# Sequence changes at the interface of a minibinder for a maleylpyruvate isomerase N-terminal domain

The target was a maleylpyruvate isomerase N-terminal domain-containing protein from Euzebyales, possibly one domain of a longer chain. The binder was an 83-residue helical minibinder.

Target sequence: MTSADELRGRNRDLDRQLRELVATVPDERLRDAAGAGEWTLAENLAHIAEFPRYFAREITRMVAADADVEVGRTHEHPERNEAIAAAESKDRGQLSAAIDAALDEMANALGLVSDDDLRRVFTNRKYGQEPLTAYLQRYVLGHKAAHVDQLRRTLAAVAR

Starting binder sequence: GVLTPEELRRKAREPVELNKAEVKELGLTEEEVREIAEEVLEELIEEFIGDGKGKKMTHDEQIDYFAYRFRQRMLEAAREKAA

Co-folded model of the target and the binder:
């Protein structure tokens, strides 16, 4: 089983990659998208500023709970969609600062997680009962990596 | 980008497998589970590709949403069977 320190190390590496990538986003392209119906760079950044805060709150609740709690959201969650919709009113500096704060919140929440916590079982609305480590690997590491990849692809597309 | 139908079907295997223990407790047969998974896959291929909803999702979100719909459909089928 991956240790909590190992998960935190993987998260720090992804955060470094993400911060480096965000620093390359040109102001003049912020409203551009890779294609019709796809997110703009601003929308991508807005979601990146939102989801770590959401999952940090869930991790904190899961770690503090004495009993099984039900966790997880879908892409239809109002906070997700409201953050993305608000992207059009934000400039690059606002989005970058929000991302930095969100990544710090996630790192702080991961700091609460012990190796024993990783074995505790919770109910994921999407997968049923699973250990905390599966939840973290999916939503802290996997989801973040997917958004690093999506942001990278969007940047490449709008640069053409 | 949006997962192709082939990619979604392949990646959906893990969520189905992870739910197998719950399937036994719900009283569903392997055939019923397979039929539910296929129905959900067909619906989501239309939603993600046909309706374009997958364009605003990562691949992991698409797989997660399959897992969500599949589990909800299994729970519904079990309730109907028990009625």
């Amino acid at each position: 089983m991956t240790s909590a320190d190992e998960l935190r190390g993987r998260n720090r590496d992804l955060d470094r990659q993400l911060r480096e990538l965000v620093a390359t986003v040109p102001d003049e392209r912020l409203r551009d998208a890779a294609g019709a119906g796809e997110w703009t760079l601003a929308e991508n950044l807005a979601h990146i500023a939102e989801f770590p805060r959401y999952f940090a709150r869930e991790i904190t609740r899961m770690v503090a709970a004495d009993a099984d709690v039900e966790v997880g959201r879908t892409h239809e969650h109002p906070e997700r969609n409201e953050a993305i919709a608000a992207a059009e009113s934000k400039d690059r500096g606002q989005l970058s600062a929000a991302i930095d704060a969100a990544l710090d919140e996630m790192a702080n929440a991961l700091g609460l997680v012990s190796d024993d916590d990783l074995r505790r079982v919770f109910t994921n609305r999407k997968y049923g009962q699973e250990p905390l480590t599966a939840y973290l690997q999916r939503y802290v590491l996997g989801h973040k990596a997917a958004h690093v990849d999506q942001l990278r692809r969007t940047l490449a597309a709008v640069a053409r | 980008g949006v997962l192709t139908p082939e990619e979604l079907r392949r990646k959906a295997r893990e969520p189905v497998e992870l739910n197998k223990a719950e399937v036994k407790e719900l009283g569903l047969t392997e055939e019923e589970v397979r039929e539910i998974a296929e129905e959900v896959l067909e619906e989501l291929i239309e939603e993600f590709i046909g309706d374009g909803k997958g364009k605003k999702m990562t691949h992991d979100e698409q797989i997660d949403y399959f897992a969500y719909r599949f589990r909800q459909r299994m729970l519904e089928a079990a309730r109907e069977k028990a009625a």

The structures described here were computed, and the effect of each sequence change was likewise inferred from modelling rather than measured.

## The site and the starting interface

The target's site combined helical residues (E43, H47, R80, R138, Y139, H143, H147), a strand segment around Y127, and loops carrying W39, H75 and K126. It was rich in histidine and aromatic side chains, with basic and acidic residues interspersed.

In the starting model, P15 and L18 on the binder's first helix lay against target Y127. In the loop before the third helix, the K55 side chain hydrogen-bonded to the backbone of target A36, K56 covered W39, M57 met H75, and T58 met A146 and H147. On the third helix, D60 hydrogen-bonded to H143, E61 formed a salt bridge with R80, and D64 formed one with K126 while hydrogen-bonding to Y127 and Y139. Further along, Y65 and Y68 covered T74, and A67 and R71 rested on Y127.

## K56E

The first change replaced the loop lysine K56, which lay against target W39 and hydrogen-bonded to R80 through its own backbone. Re: K56E on this binder, the variant was predicted to bind the target more loosely, so the starting design remained the current lead. E56 kept the backbone hydrogen bond but lost W39, and neighbouring K55 lost its packing on E38, while Y68 gained contact with R125. A likely reason is charge: the change put an acid near the target's own acids, E38 and E43.

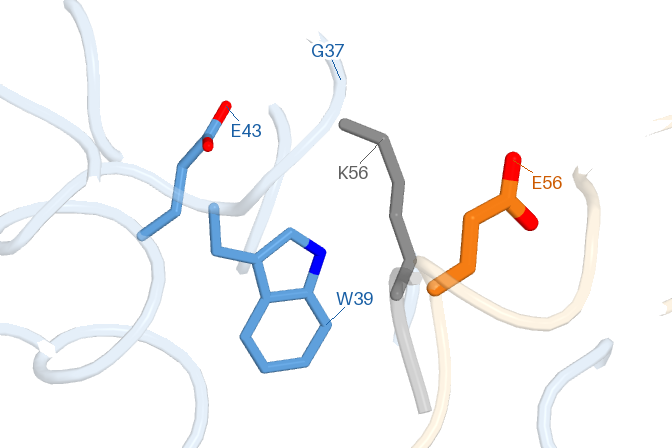
K56E, with the old side chain in gray, the new one in orange and target residues G37, W39 and E43 in blue. In every panel, a dashed line is a polar contact in that particular model; a bond that most other predictions lack is treated as absent in the text.

## N19L

N19, on the first helix, made only slight contact with target K126 and Y127. With N19L introduced, the predicted affinity of the binder for the target rose, and L19 was carried forward in the new lead. L19 lay firmly against Y127, and the R71 side chain gained a hydrogen bond to the backbone of R125. The improvement plausibly came from a nonpolar side chain suiting an aromatic surface better than a polar amide.

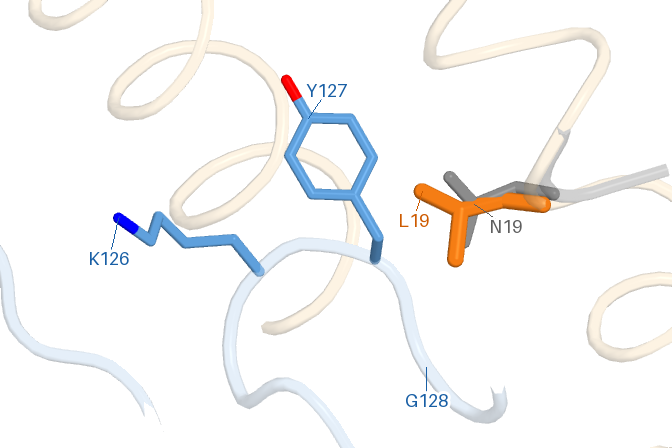
N19L, shown with target residues K126, Y127 and G128.

## L19N+K24E

This variant returned position 19 to asparagine, removing the leucine that lay on Y127, and also changed K24, a first-helix residue with no lasting contact with the target. Benchmarked against the current lead, the L19N+K24E variant ranked lower for predicted binding and was set aside. N19 only grazed K126, Y127 and G128, the R71 hydrogen bond to R125 disappeared, and E24 was as detached as K24 had been. The loss of nonpolar contact at position 19 probably contributed, although the pair did not isolate it.

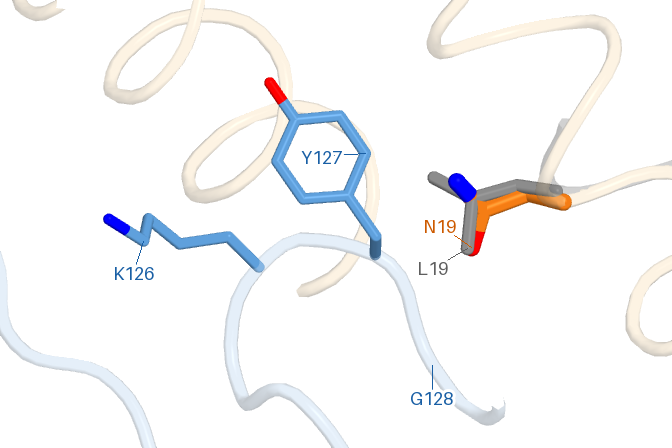
L19N, shown with target residues K126, Y127 and G128.

## D64Y

D64 sat mid-interface on the third helix, in a salt bridge with target K126 and hydrogen-bonded to Y127 and Y139. Here D64Y lowered predicted binding by a large margin, and D64 was retained. The model did not settle on a reliable placement for this variant, so no new contacts could be read from it. Tyrosine is bulkier than aspartate and cannot supply the negative charge that had faced K126, which may account for the result.

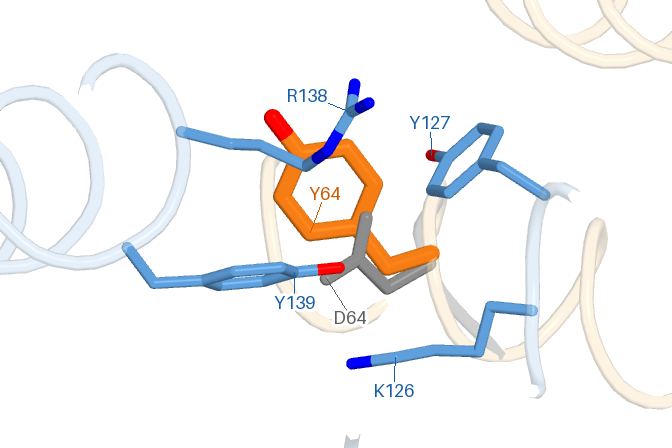
D64Y, with the variant laid onto the earlier design's pose and target residues K126, Y127, R138 and Y139 shown.

## D60N

D60, near the start of the third helix, packed against target H143 and hydrogen-bonded to it. For the D60N variant, binding was expected to be weaker than the current lead's, and the aspartate stayed. N60 made only glancing contact with G142, H143 and A146, without the hydrogen bond. Asparagine is close to aspartate in size, so the missing negative charge beside a histidine is the likelier cause.

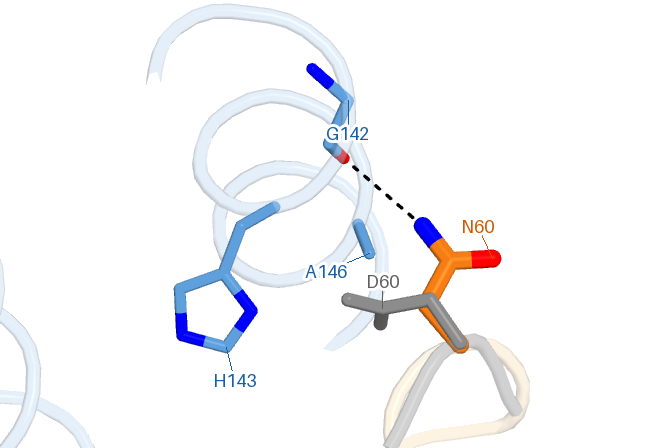
D60N, shown with target residues G142, H143 and A146.

## K56R

Position 56 was revisited with the lysine still in place, lying on target W39 and holding its backbone hydrogen bond to R80. The K56R variant's predicted grip on the target was tighter than before, and R56 joined L19 in the new lead. R56 preserved both earlier contacts and added a salt bridge with E43. A positive side chain able to pair with this acid would explain the gain, and is consistent with the poorer showing of glutamate here.

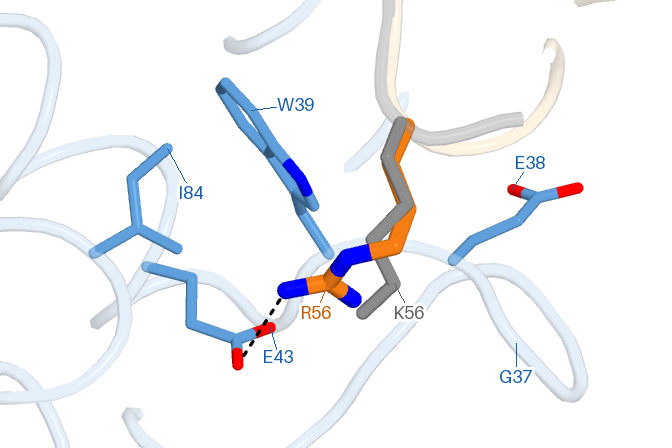
K56R, shown with target residues G37, E38, W39, E43 and I84.

## I63V+Y65A

Two third-helix residues changed together. I63 made slight contact with target Y127, whereas Y65 packed on T74, H75 and E76 and hydrogen-bonded to E76. Re: I63V+Y65A on this binder, the pair was predicted to bind the target more tightly, and both changes were carried forward. V63 touched Y127 as lightly as before, and A65 kept only a slight contact with H75. The variant therefore improved while losing contacts; the contacts do not explain why, nor do they show which change mattered.

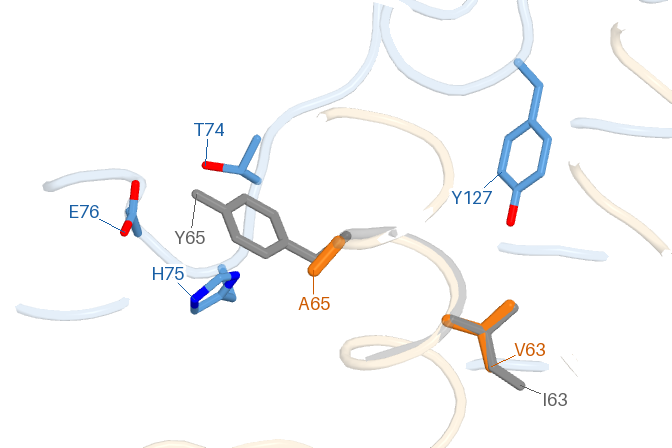
I63V and Y65A, shown with target residues T74, H75, E76 and Y127.

## D51K

D51, on the second helix, had no lasting contact with the target. With D51K introduced, the predicted affinity of the binder for the target held steady at about the same level, and the lead kept its aspartate. K51 was equally free of the target. Even a reversal of charge apparently mattered little at a position this detached from the interface.

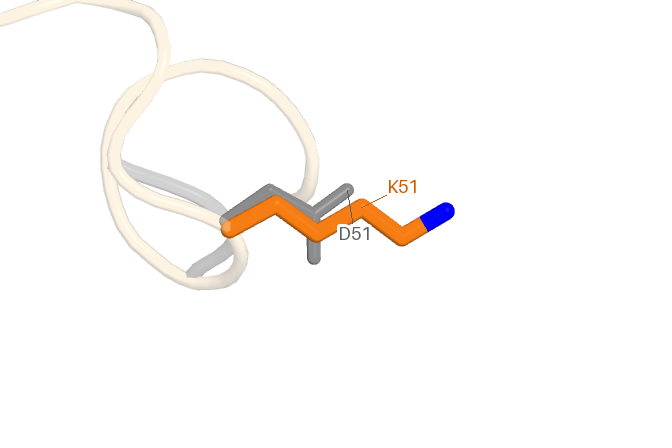
D51K, where no target residue is close enough to be drawn.

## D60N+V63S

This variant combined the earlier asparagine at position 60, in place of the aspartate bonded to target H143, with serine at position 63, where valine lightly touched Y127. Benchmarked against the current lead, the D60N+V63S variant ranked far lower for predicted binding, and neither change was kept. Neither new residue had a dependable modelled position. Loss of the charge at position 60 probably contributed, as D60N alone had also fared worse, but the separate effect of V63S remained unknown.

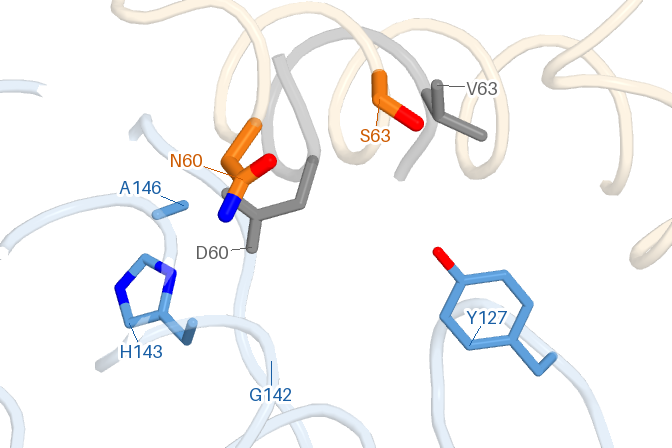
D60N and V63S, shown with target residues Y127, G142, H143 and A146.

## D60F+E61H

Both acids at the start of the third helix were replaced: D60, bonded to target H143, and E61, which formed a salt bridge with R80 and packed on H143. Here D60F+E61H lowered predicted binding, and both acids stayed in the lead. F60 packed broadly on R138, Y139, G142, H143 and A146, while H61 hydrogen-bonded to H143 and packed on H147. T58 and R71 also gained contacts, with Q150 and K126. Against this, R56 lost its backbone hydrogen bond to R80, and D64 lost its contacts with Y127. The added packing seemingly did not make up for the two missing negative charges.

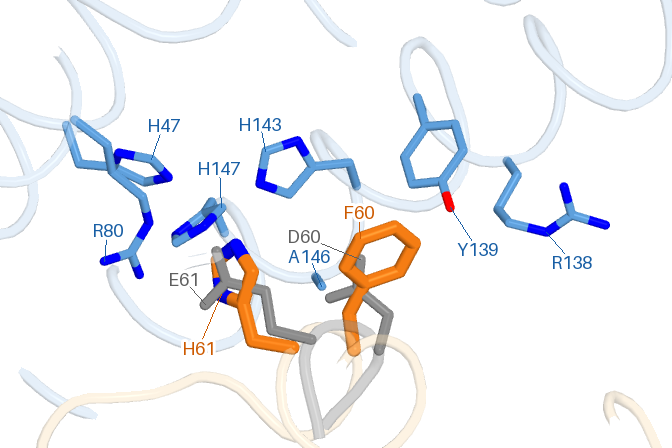
D60F and E61H, shown with target residues H47, R80, R138, Y139, H143, A146 and H147.

## E61N+Q72M

E61 was changed again, from its salt bridge with target R80 and its packing on H143, together with Q72, which only skimmed R125. For the E61N+Q72M variant, binding was expected to be weaker than the current lead's, so neither change was adopted. N61 made only slight contact with R80 and H143, and M72 met R125 as lightly as Q72 had. Asparagine's lack of charge opposite R80 is the likeliest reason, though the two changes were not separated.

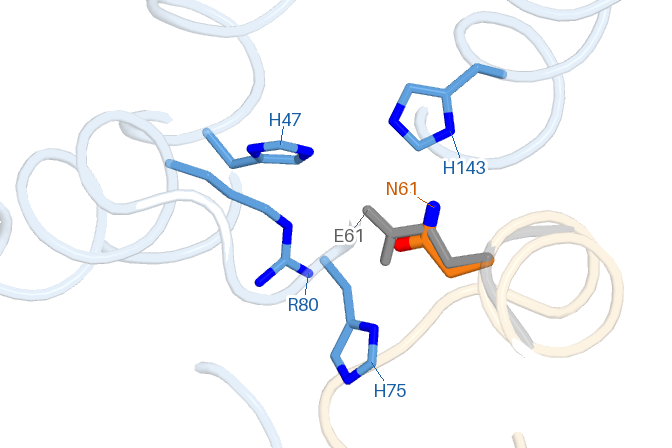
E61N, shown with target residues H47, H75, R80 and H143.

## E22I+A65Q

E22, on the first helix, lightly touched target G128, and A65 lightly touched H75. The E22I+A65Q variant's predicted grip on the target was far looser than before, and the lead was unchanged. I22 lost its contact, while Q65 packed on H75 and hydrogen-bonded to it. Meanwhile, D64 lost its packing on Y127 and Y139 and its hydrogen bond to Y139. This weakening of a central polar contact may outweigh the gain at H75, but which change caused it could not be determined.

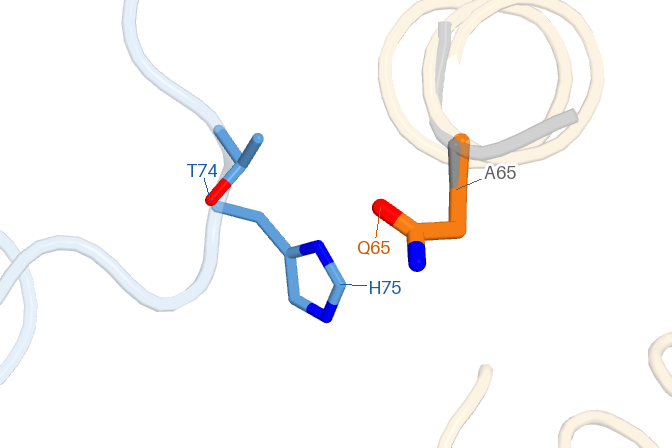
A65Q, shown with target residues T74 and H75.

## D60T

D60, still hydrogen-bonded to target H143, was next replaced by threonine. Re: D60T on this binder, the variant was predicted to bind the target more loosely, and D60 was kept once more. T60 only brushed H143 and A146, and neighbouring T58 lost its packing on A146. Like asparagine, threonine is polar but uncharged, which again suggests that the negative charge is what counts here.

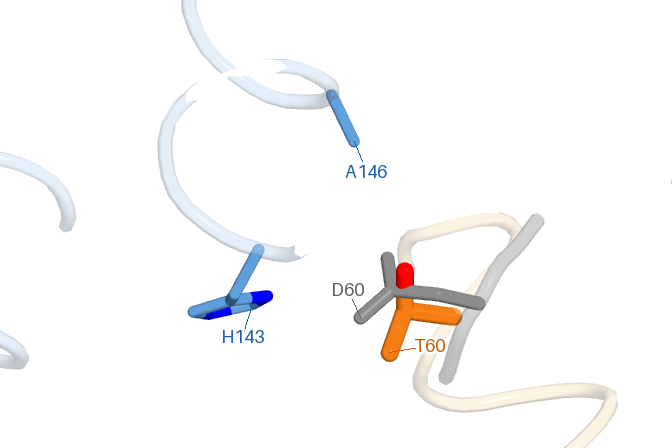
D60T, shown with target residues H143 and A146.

## L19M+M57T

L19 lay on target Y127, and M57, in the loop, lay on H75. With L19M+M57T introduced, the predicted affinity of the binder for the target rose, and both changes entered the new lead. M19 still packed on Y127 and T57 on H75. F48 and E61 also gained packing on H75, although E47 came close to the like-charged E76. The smaller threonine may have left more room around H75, but the pair did not show which change helped.

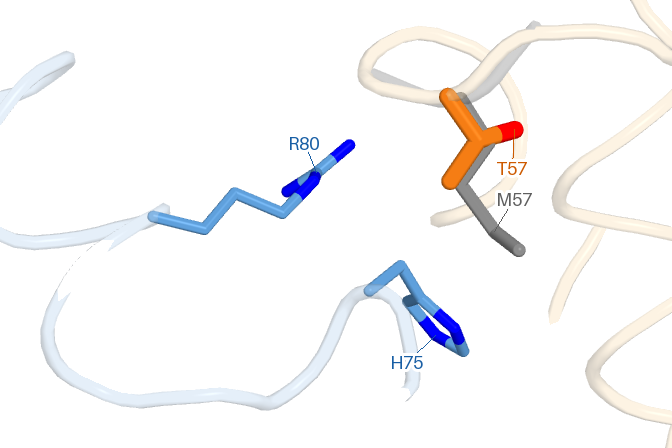
M57T, shown with target residues H75 and R80.

## P15A+A67I

P15, on the first helix, packed on target Y127, and A67, on the third, packed on K126 and Y127. Benchmarked against the current lead, the P15A+A67I variant ranked far lower for predicted binding, and both original residues were retained. A15 lost the target altogether, and I67 kept Y127 but not K126. M19 also lost Y127, and R71 lost its hydrogen bond to the backbone of R125. The two size changes, one smaller and one larger, probably disturbed the fit around Y127, without revealing their separate shares.

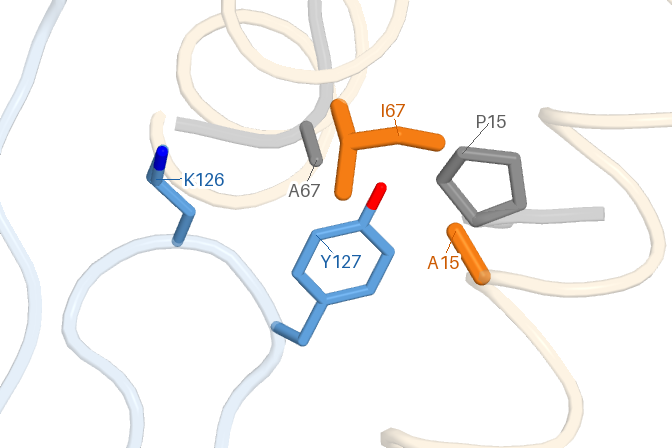
P15A and A67I, shown with target residues K126 and Y127.

## The final design

The best design overall was the L19M+M57T variant. It differed from the starting sequence by N19M, K56R, M57T, I63V and Y65A, and was predicted to bind far better than the start.

Final binder sequence: GVLTPEELRRKAREPVELMKAEVKELGLTEEEVREIAEEVLEELIEEFIGDGKGKRTTHDEQVDAFAYRFRQRMLEAAREKAA

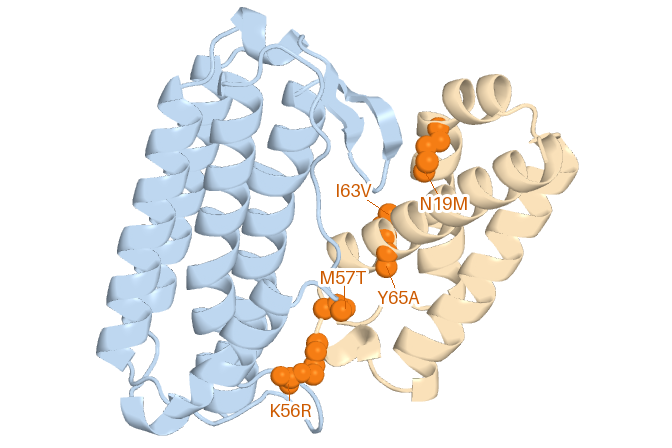
The whole final complex, with the target in pale blue, the binder in pale orange and the side chains that differ from the start as orange spheres.

## What this target wants from a binder

The predictions favored a third helix that presents acids to the target's basic and histidine side chains. Position 60 called for aspartate beside H143: asparagine and threonine each fared worse alone, and phenylalanine did so in a pair. Aspartate was also favored at position 64, near K126, Y127 and Y139, where tyrosine was strongly disfavored. Glutamate at position 61, opposite R80, appeared valuable too, though both of its replacements came with a second change.

In the loop, position 56 favored a positive side chain, with arginine ahead of lysine and glutamate worse, in keeping with nearby E43 and W39. Around Y127, position 19 favored a nonpolar residue over asparagine; methionine was accepted in a successful pair, but was not shown by itself to surpass leucine. Proline at 15 and alanine at 67 are best left together, since only their joint replacement was tried.

Near H75, threonine at 57 and alanine at 65 belonged to improved pairs, so small side chains there are a reasonable but unproven preference. The main things to avoid are removing the acids at 60 and 64, placing an acid at 56, and assuming that more contacts mean stronger binding: here, some variants gained contacts and were predicted to bind worse.